The target is a Myb-like DNA-binding domain-containing protein.

Target sequence: MTKELLEQYPDICAELRGLEAEAATVYSDIVTGSRTEFPYTMRTVQICGTAPVSPETAAYMELLRQQKAEIEDFADSLTSPRKRRLVRCVMQHGRRWNVIRRLMGGDKSPDAVRMEFERIFKNF

Starting nanobody binder, numbered sequentially along its chain: EVQLVESGGGVVQPGGSLRLSCAASGFTFDDYFLWWYRQAAGIERELIARINDRGNRIFVDSVKGRFTISRDNSENTMYLQMNSLRAEDTGLYYCAALTRDAPYSKRNLYWGQGTLVTVSS

Backbone model:
């Protein structure tokens, strides 16, 4: 688990949302193009979350899910309430230290909050 | 016409290093997500790493800490630095590119032809 991976949590989520939305669209088009005796049954895209994306794209989506879960598990594993709050703020806002400083409260500058976050990863 | 050309493959001993390059023509990398995949004999293509349009990198577990990915948008080139190579890293290495805005459903992923990496004593 690295600082770099955690800071890209918003990007990971956005990429995954886009890929999942496009995969659902492809499956919906395929099912709609088939003749069905019960059309609404053939339009249940949620049954086929494995739409016909390429094996390479499917592998990328699985990597993103794995990395997303790893970040979430790391945040949940932190025993310090303040460290957990800080990590979750970075997961939501990335490197927006002016926003994160306001959310954390207190008198610390944005740079001081960034340094506090970096100390979480200093030894590992 | 979009083209990707991998280079830098070769034969290397276990523990050795190689640097692969992926040069693009017909487009600029600036807005592209870039990947490295590899394929060993008898196995489907395996994703190794991705570098997105912001330079953020993700690696599969099998290569974390050994491989580094980078991009030079001014030279329209992506690199894969492979260290501490193992026999299991043997295979044909491909780069792939997709614009941030291209729909995956239309299979607009651009591929190179691959460069062979052999790790043997």
């Amino acid at each position: 688990m690295t600082k770099e991976l955690l800071e890209q949590y918003p990007d990971i989520c956005a990429e995954l949302r886009g890929l999942e939305a496009e995969a659902a669209t492809v499956y919906s088009d395929i099912v709609t193009g088939s003749r069905t005796e019960f059309p609404y049954t053939m339009r249940t895209v949620q049954i086929c979350g494995t739409a016909p994306v390429s094996p390479e794209t499917a592998a990328y989506m699985e990597l993103l899910r794995q990395q997303k879960a790893e970040i979430e598990d790391f945040a949940d594993s932190l025993t310090s309430p303040r460290k957990r709050r800080l990590v979750r703020c970075v997961m939501q806002h990335g490197r927006r230290w002016n926003v994160i400083r306001r959310l954390m409260g207190g008198d610390k500058s944005p740079d001081a909050v960034r340094m506090e976050f970096e100390r979480i990863f200093k030894n590992f | 016409e979009v083209q990707l050309v991998e280079s830098g493959g070769g034969v290397v001993q276990p523990g050795g290093s190689l640097r692969l390059s992926c040069a693009a023509s017909g487009f600029t990398f600036d807005d592209y997500f870039l990947w490295w995949y590899r394929q060993a004999a008898g196995i489907e293509r395996e994703l190794i790493a991705r570098i997105n349009d912001r330079g953020n990198r993700i690696f599969v577990d099998s290569v974390k800490g050994r491989f580094t990915i980078s991009r030079d948008n001014s030279e329209n080139t992506m690199y894969l630095q492979m260290n501490s190579l193992r026999a299991e890293d043997t295979g044909l290495y491909y780069c792939a590119a997709l614009t941030r805005d291209a729909p995956y459903s239309k299979r607009n992923l651009y591929w190179g032809q691959g460069t062979l990496v052999t790790v043997s004593s």

All structures and outcomes here are a structural model's predictions, plausible but never measured.

What happens when the binder receives p.Trp35Tyr, p.Arg54Lys and p.Arg57Pro?

Predicted affinity is lower than for the starting design. Originally, binder Trp35 rests against target Tyr60, while binder Arg54 and Arg57 form salt bridges with target Asp11 and Glu4, respectively. The variant cannot be placed reliably, so which contacts suffer is unknown.

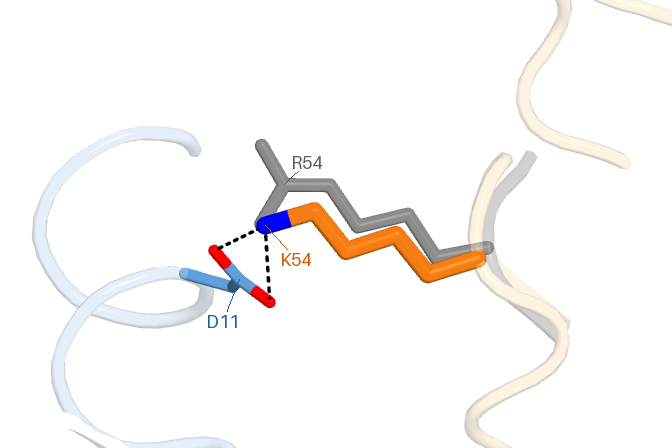
The p.Arg54Lys edit is shown beside target Asp11, with the old side chain gray, the new one orange and the target blue. Here and below, any dashes link polar atoms that lie close in one sampled model; the discussion ignores those that don't recur across predictions.

How do p.Asn52Arg and p.Tyr104Val fare against the starting design?

They give much lower predicted affinity. Binder Asn52 ordinarily hydrogen-bonds to target Glu15, and binder Tyr104 lies against target Leu19 and Glu22. No dependable complex emerges; arginine may crowd the first site, or valine may underfill the second.

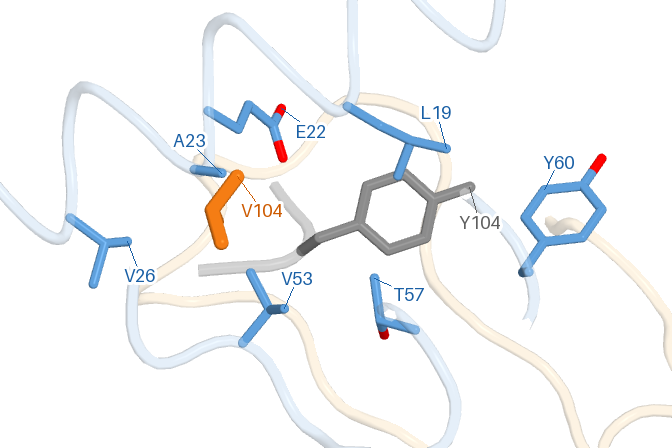
The p.Tyr104Val edit is overlaid on the earlier pose near target Leu19, Glu22 and Thr57.

What follows from p.Arg54Lys, p.Asn56Lys and p.Phe59Thr?

Predicted affinity is far lower. In the starting binder, Arg54 and Asn56 both engage target Asp11, while Phe59 only grazes target Leu63. The new contacts are uncertain, but lysines may supply positive charge without the hydrogen-bonding geometry this aspartate needs.

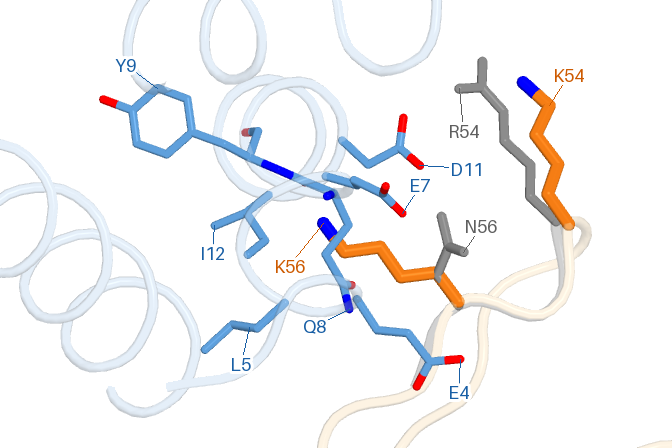
Superimposed on the earlier pose, p.Asn56Lys and p.Arg54Lys appear near target Gln8 and Asp11.

What is the effect of p.Arg50Ser with p.Phe59Met?

The pair has much lower predicted affinity. Binder Arg50, in the CDR2 loop, forms a salt bridge with target Glu15 and hydrogen bonds with target Gln8 and Tyr60. Short, neutral serine probably cannot replace that network, although the variant's placement is unclear and both edits may contribute.

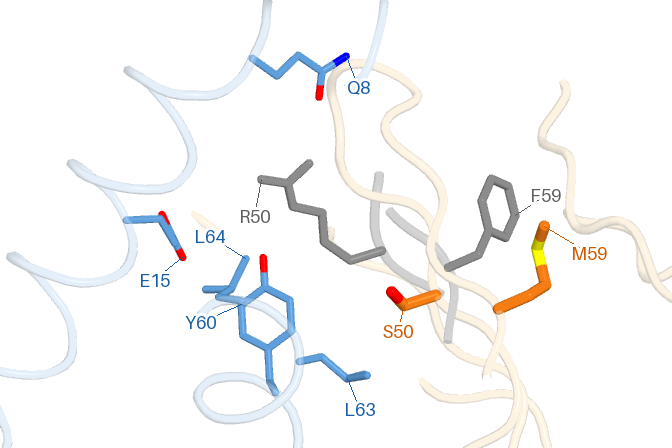
The edits p.Arg50Ser and p.Phe59Met are drawn with target Gln8, Glu15, Tyr60 and Leu63.

How does the binder respond to p.Phe33Tyr and p.Trp35Tyr in CDR1?

Its predicted affinity is lower, leaving the start as the best design so far. There, binder Phe33 touches target Glu15 and binder Trp35 meets target Tyr60. With tyrosines, no convincing arrangement appears, suggesting that aromatic character alone is insufficient.

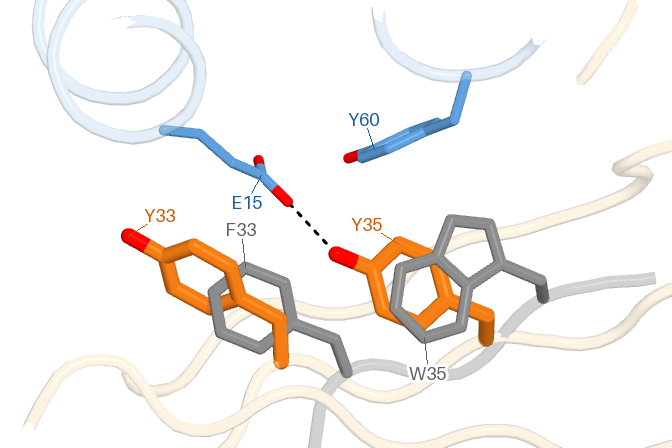
Target Glu15 and Tyr60 are shown beside p.Phe33Tyr and p.Trp35Tyr.

What do p.Ile58Leu, p.Thr99His and p.Tyr104Phe do together?

Predicted affinity is much higher, and all three are carried forward. Binder Leu58 retains packing against target Gln8, Ile12 and Gln67 but loses Leu63. In CDR3, Phe104 keeps its contacts with target Leu19 and Glu22 and adds Thr57, while position 99 makes no lasting contact before or after. Shedding the hydroxyl may let the ring settle better on this partly nonpolar surface, but the credit cannot be divided.

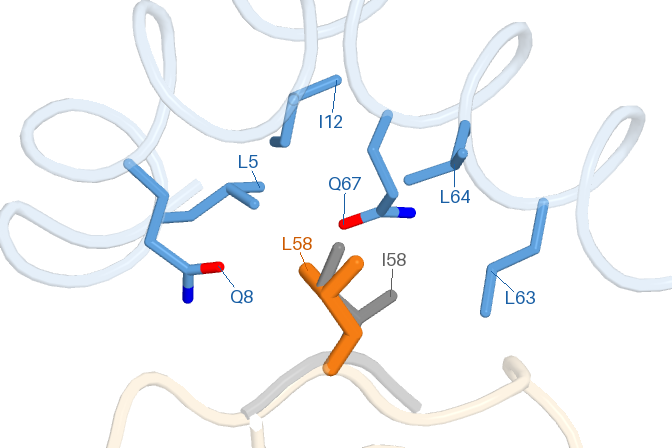
The p.Ile58Leu edit sits among target Gln8, Ile12, Leu63 and Gln67.

Where does adding p.Arg57Pro and p.Asp101Asn lead?

It leads to higher predicted affinity, making this the best design so far. Binder position 57 hydrogen-bonds to target Gln8 through its backbone, which proline still permits. Neither residue at binder position 101 holds a steady contact. The contacts leave the gain unexplained.

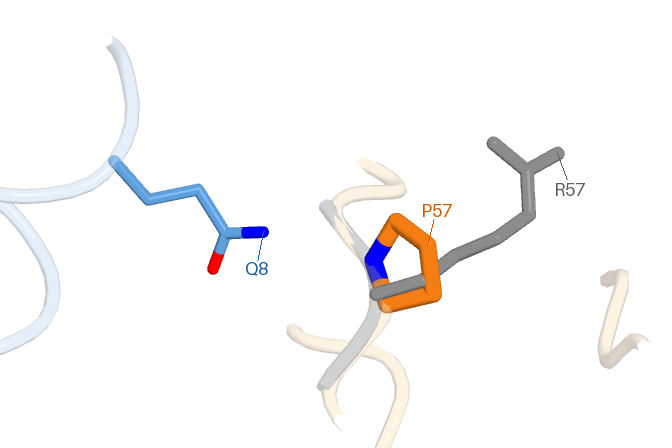
The p.Arg57Pro edit appears next to target Gln8.

What comes of p.Arg50Leu and p.Phe104Ile?

This variant has far lower predicted affinity and no trustworthy placement. Leucine cannot reproduce the polar bonds of binder Arg50. Isoleucine may also cover less of target Leu19, Thr57 and Tyr60 than the ring of binder Phe104 does.

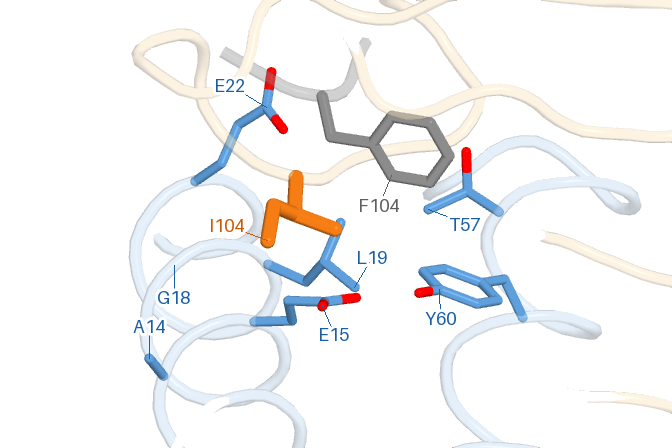
Laid onto the earlier pose, p.Phe104Ile is seen with target Leu19, Glu22, Thr57 and Tyr60.

How do p.Phe33Tyr and p.Trp35Tyr behave in the best design so far?

Predicted affinity is much lower. The tyrosines still touch target Glu15 and Tyr60, but binder Asn52 loses its hydrogen bonds to target Asp11 and Glu15, and binder Asn56 loses its bond to that aspartate. Changing the rings may shift the neighboring CDR2 loop.

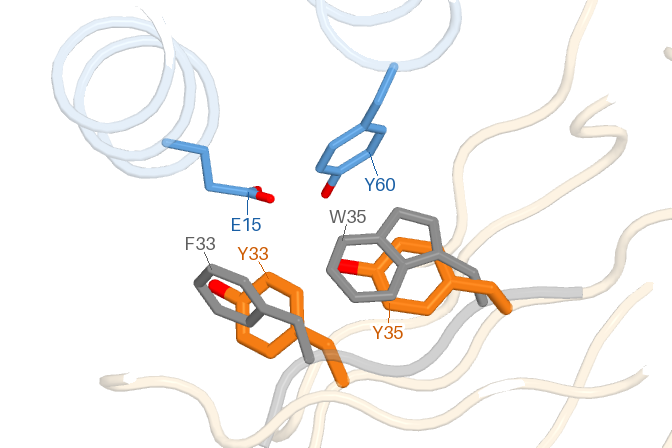
The edits p.Phe33Tyr and p.Trp35Tyr face target Glu15 and Tyr60.

What about p.Arg50Trp combined with p.Lys106Thr?

The result is far lower predicted affinity, with the binding geometry unresolved. Tryptophan offers bulk but cannot form arginine's salt bridge to target Glu15. Shortening binder Lys106 may additionally remove its contact with target Ser54.

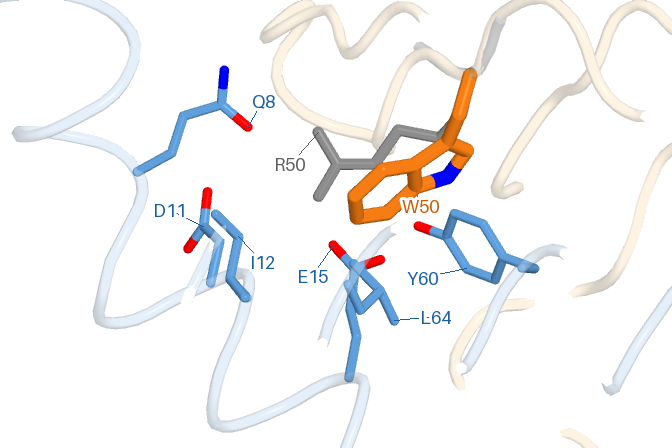
An overlay on the earlier pose shows p.Arg50Trp near target Gln8, Glu15 and Tyr60.

How does a variant with p.Trp35Met, p.Arg50Tyr and p.Leu58Met compare?

Its predicted affinity is much lower. Binder Trp35 and Arg50 normally both press against target Tyr60, and binder Leu58 against target Gln8, Ile12 and Gln67. The replacements' contacts are unknown, but lost charge and more flexible packing groups could both matter.

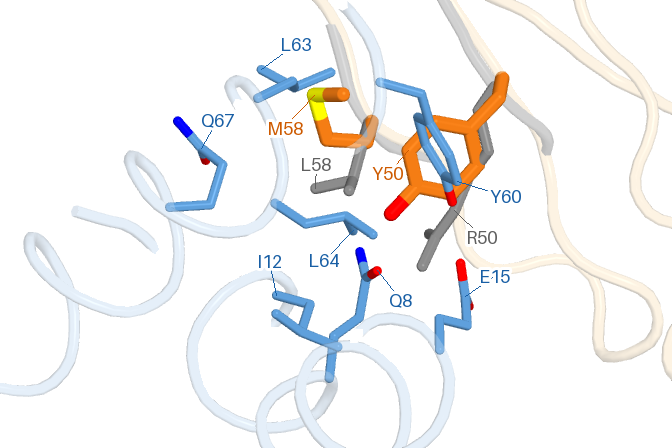
Mapped onto the earlier pose, p.Arg50Tyr and p.Leu58Met lie near target Gln8, Ile12, Glu15 and Tyr60.

What results from p.Trp35Gly and p.Asn52Lys?

Predicted affinity is far lower, and no reliable complex forms in the model. Glycine removes the side chain that meets target Tyr60. Lysine complements target Asp11 and Glu15 in charge, yet may be too long to bridge them as binder Asn52 does.

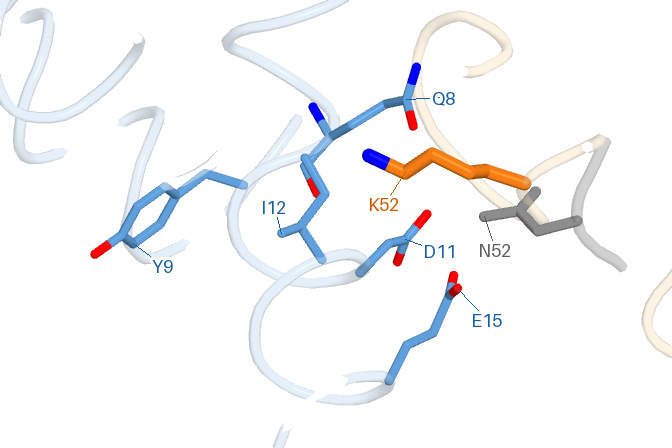
The p.Asn52Lys edit is superimposed on the earlier pose beside target Asp11 and Glu15.

What changes with p.Trp35Tyr and p.Lys106Arg?

Predicted affinity ends up much lower. Binder Tyr35 still meets target Tyr60, and binder Arg106 keeps touching target Ser54 while adding a salt bridge to Glu56. However, binder Asn52 and Asn56 lose the same hydrogen bonds as with the double tyrosine variant, which points to the shared Tyr35 as the likely cause.

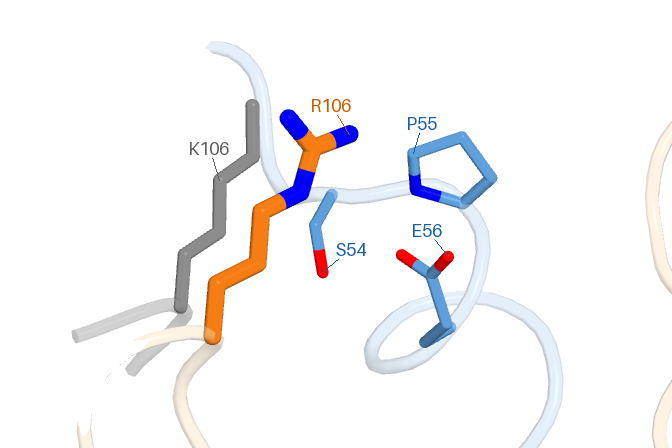
The p.Lys106Arg edit is drawn with target Ser54, Pro55 and Glu56.

How do p.Phe33Arg and p.Asn52Arg turn out?

They yield far lower predicted affinity. Both original binder residues contact target Glu15, so positive charges might seem suitable. The variant has no clear placement, however, perhaps because two long arginines crowd and repel each other.

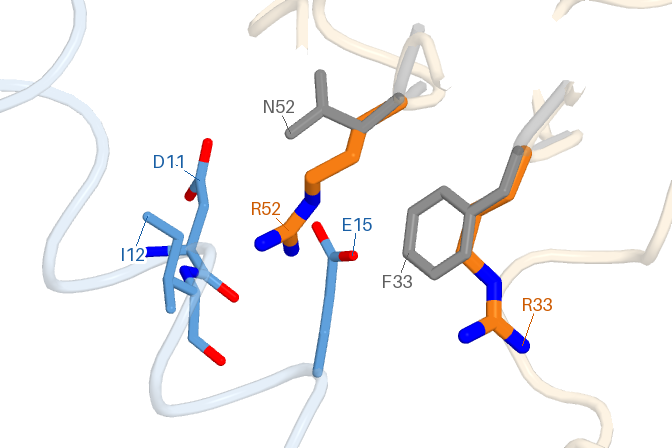
Overlaid on the earlier pose, p.Asn52Arg and p.Phe33Arg appear with target Asp11, Ile12 and Glu15.

What happens with p.Phe33Leu and p.Pro57Arg?

Predicted affinity is higher, and both edits join the best design so far. Binder Leu33 touches target Glu15 as phenylalanine does, and the restored Arg57 keeps the backbone bond to target Gln8. These unchanged contacts do not reveal which edit helps.

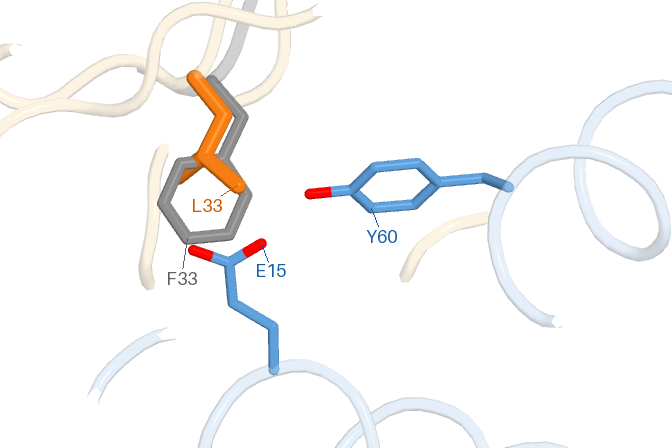
The p.Phe33Leu edit is shown near target Glu15 and Tyr60.

What is the outcome of p.Asn52Gly, p.Asn56Asp and p.Phe104Tyr?

The variant has much lower predicted affinity and an uncertain orientation. Glycine cannot make asparagine's side-chain bonds to target Asp11 and Glu15, and binder Asp56 may repel that same aspartate. Tyrosine also returns a hydroxyl to the ring lying against target Leu19 and Thr57.

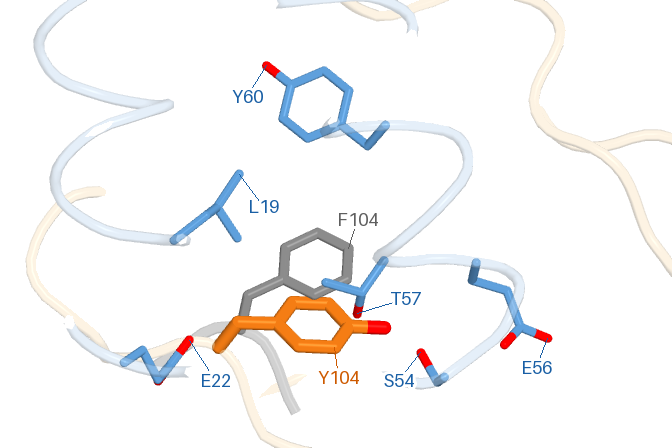
Placed on the earlier pose, p.Phe104Tyr appears among target Leu19, Glu22, Thr57 and Tyr60.

How do p.Arg50Glu, p.Leu58Ile and p.Pro103Ser affect the design?

Predicted affinity is far lower, with no dependable structure. Reversing the charge at binder position 50 probably turns attraction to target Glu15 into repulsion. The other edits may disturb packing around target Ile12 and Glu22, respectively.

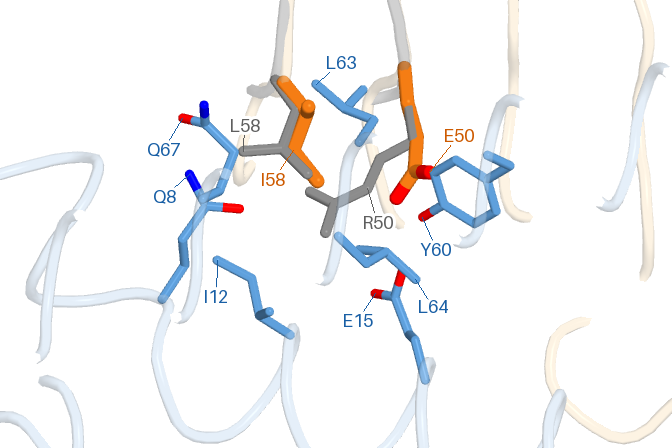
The edits p.Arg50Glu and p.Leu58Ile are overlaid on the earlier pose near target Gln8, Ile12, Glu15 and Tyr60.

What does pairing p.Trp35Tyr with p.Arg57Pro do?

It makes predicted affinity much lower. Contacts with target Tyr60 and Gln8 persist, and binder Arg54 and Phe104 even gain packing, so the contacts do not explain the drop. Tyr35 is the likelier cause: every variant carrying it does worse, whereas Pro57 appears in an improved design.

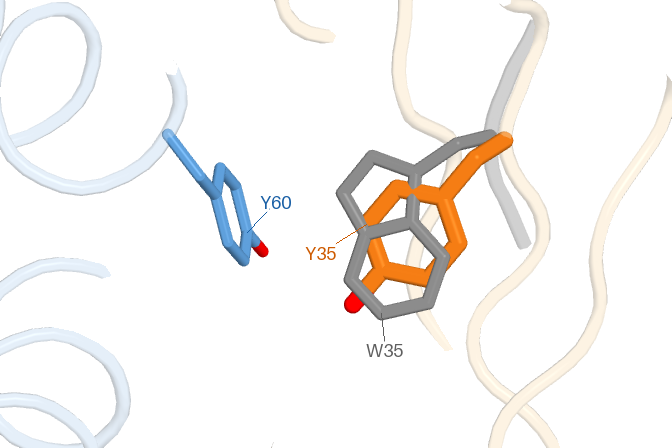
The p.Trp35Tyr edit is drawn against target Tyr60.

The overall best design carries p.Phe33Leu, p.Ile58Leu, p.Thr99His, p.Asp101Asn and p.Tyr104Phe. Its predicted affinity is much higher than the start's, and its interface is modelled with confidence.

Final sequence: EVQLVESGGGVVQPGGSLRLSCAASGFTFDDYLLWWYRQAAGIERELIARINDRGNRLFVDSVKGRFTISRDNSENTMYLQMNSLRAEDTGLYYCAALHRNAPFSKRNLYWGQGTLVTVSS

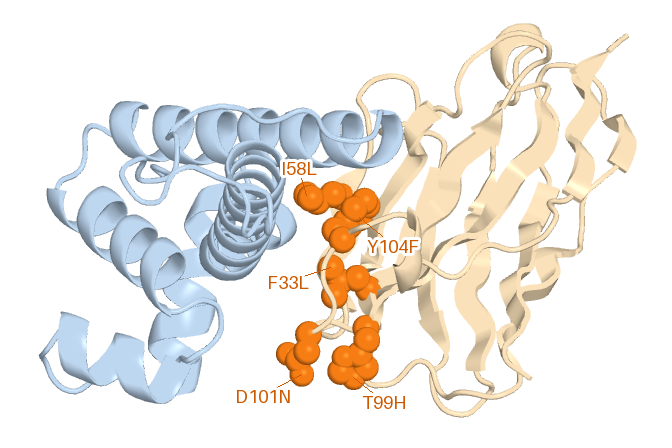
The whole final complex shows the target in pale blue and the binder in pale orange, with side chains that differ from the start as orange spheres.

Against this largely helical site, the predictions favor a precise polar core in the binder: Arg50 reaching target Gln8, Glu15 and Tyr60, with compact, neutral Asn52 and Asn56 and positive Arg54 around target Asp11. Beside it, they favor Trp35 against target Tyr60, leucines at binder positions 33 and 58, and Phe104 against target Leu19 and Thr57. Binder framework residues Tyr37, Leu47, Val60 and Trp111, never varied, cover the target helix from Glu56 to Leu63. Binder position 57 bonds through its backbone and accepts arginine or proline.

The predictions disfavor replacing binder Arg50, shrinking Trp35, putting charges at 52 or 56, and swapping the ring at 104 for a branched side chain. Since the edits always come in groups, each preference remains an inference.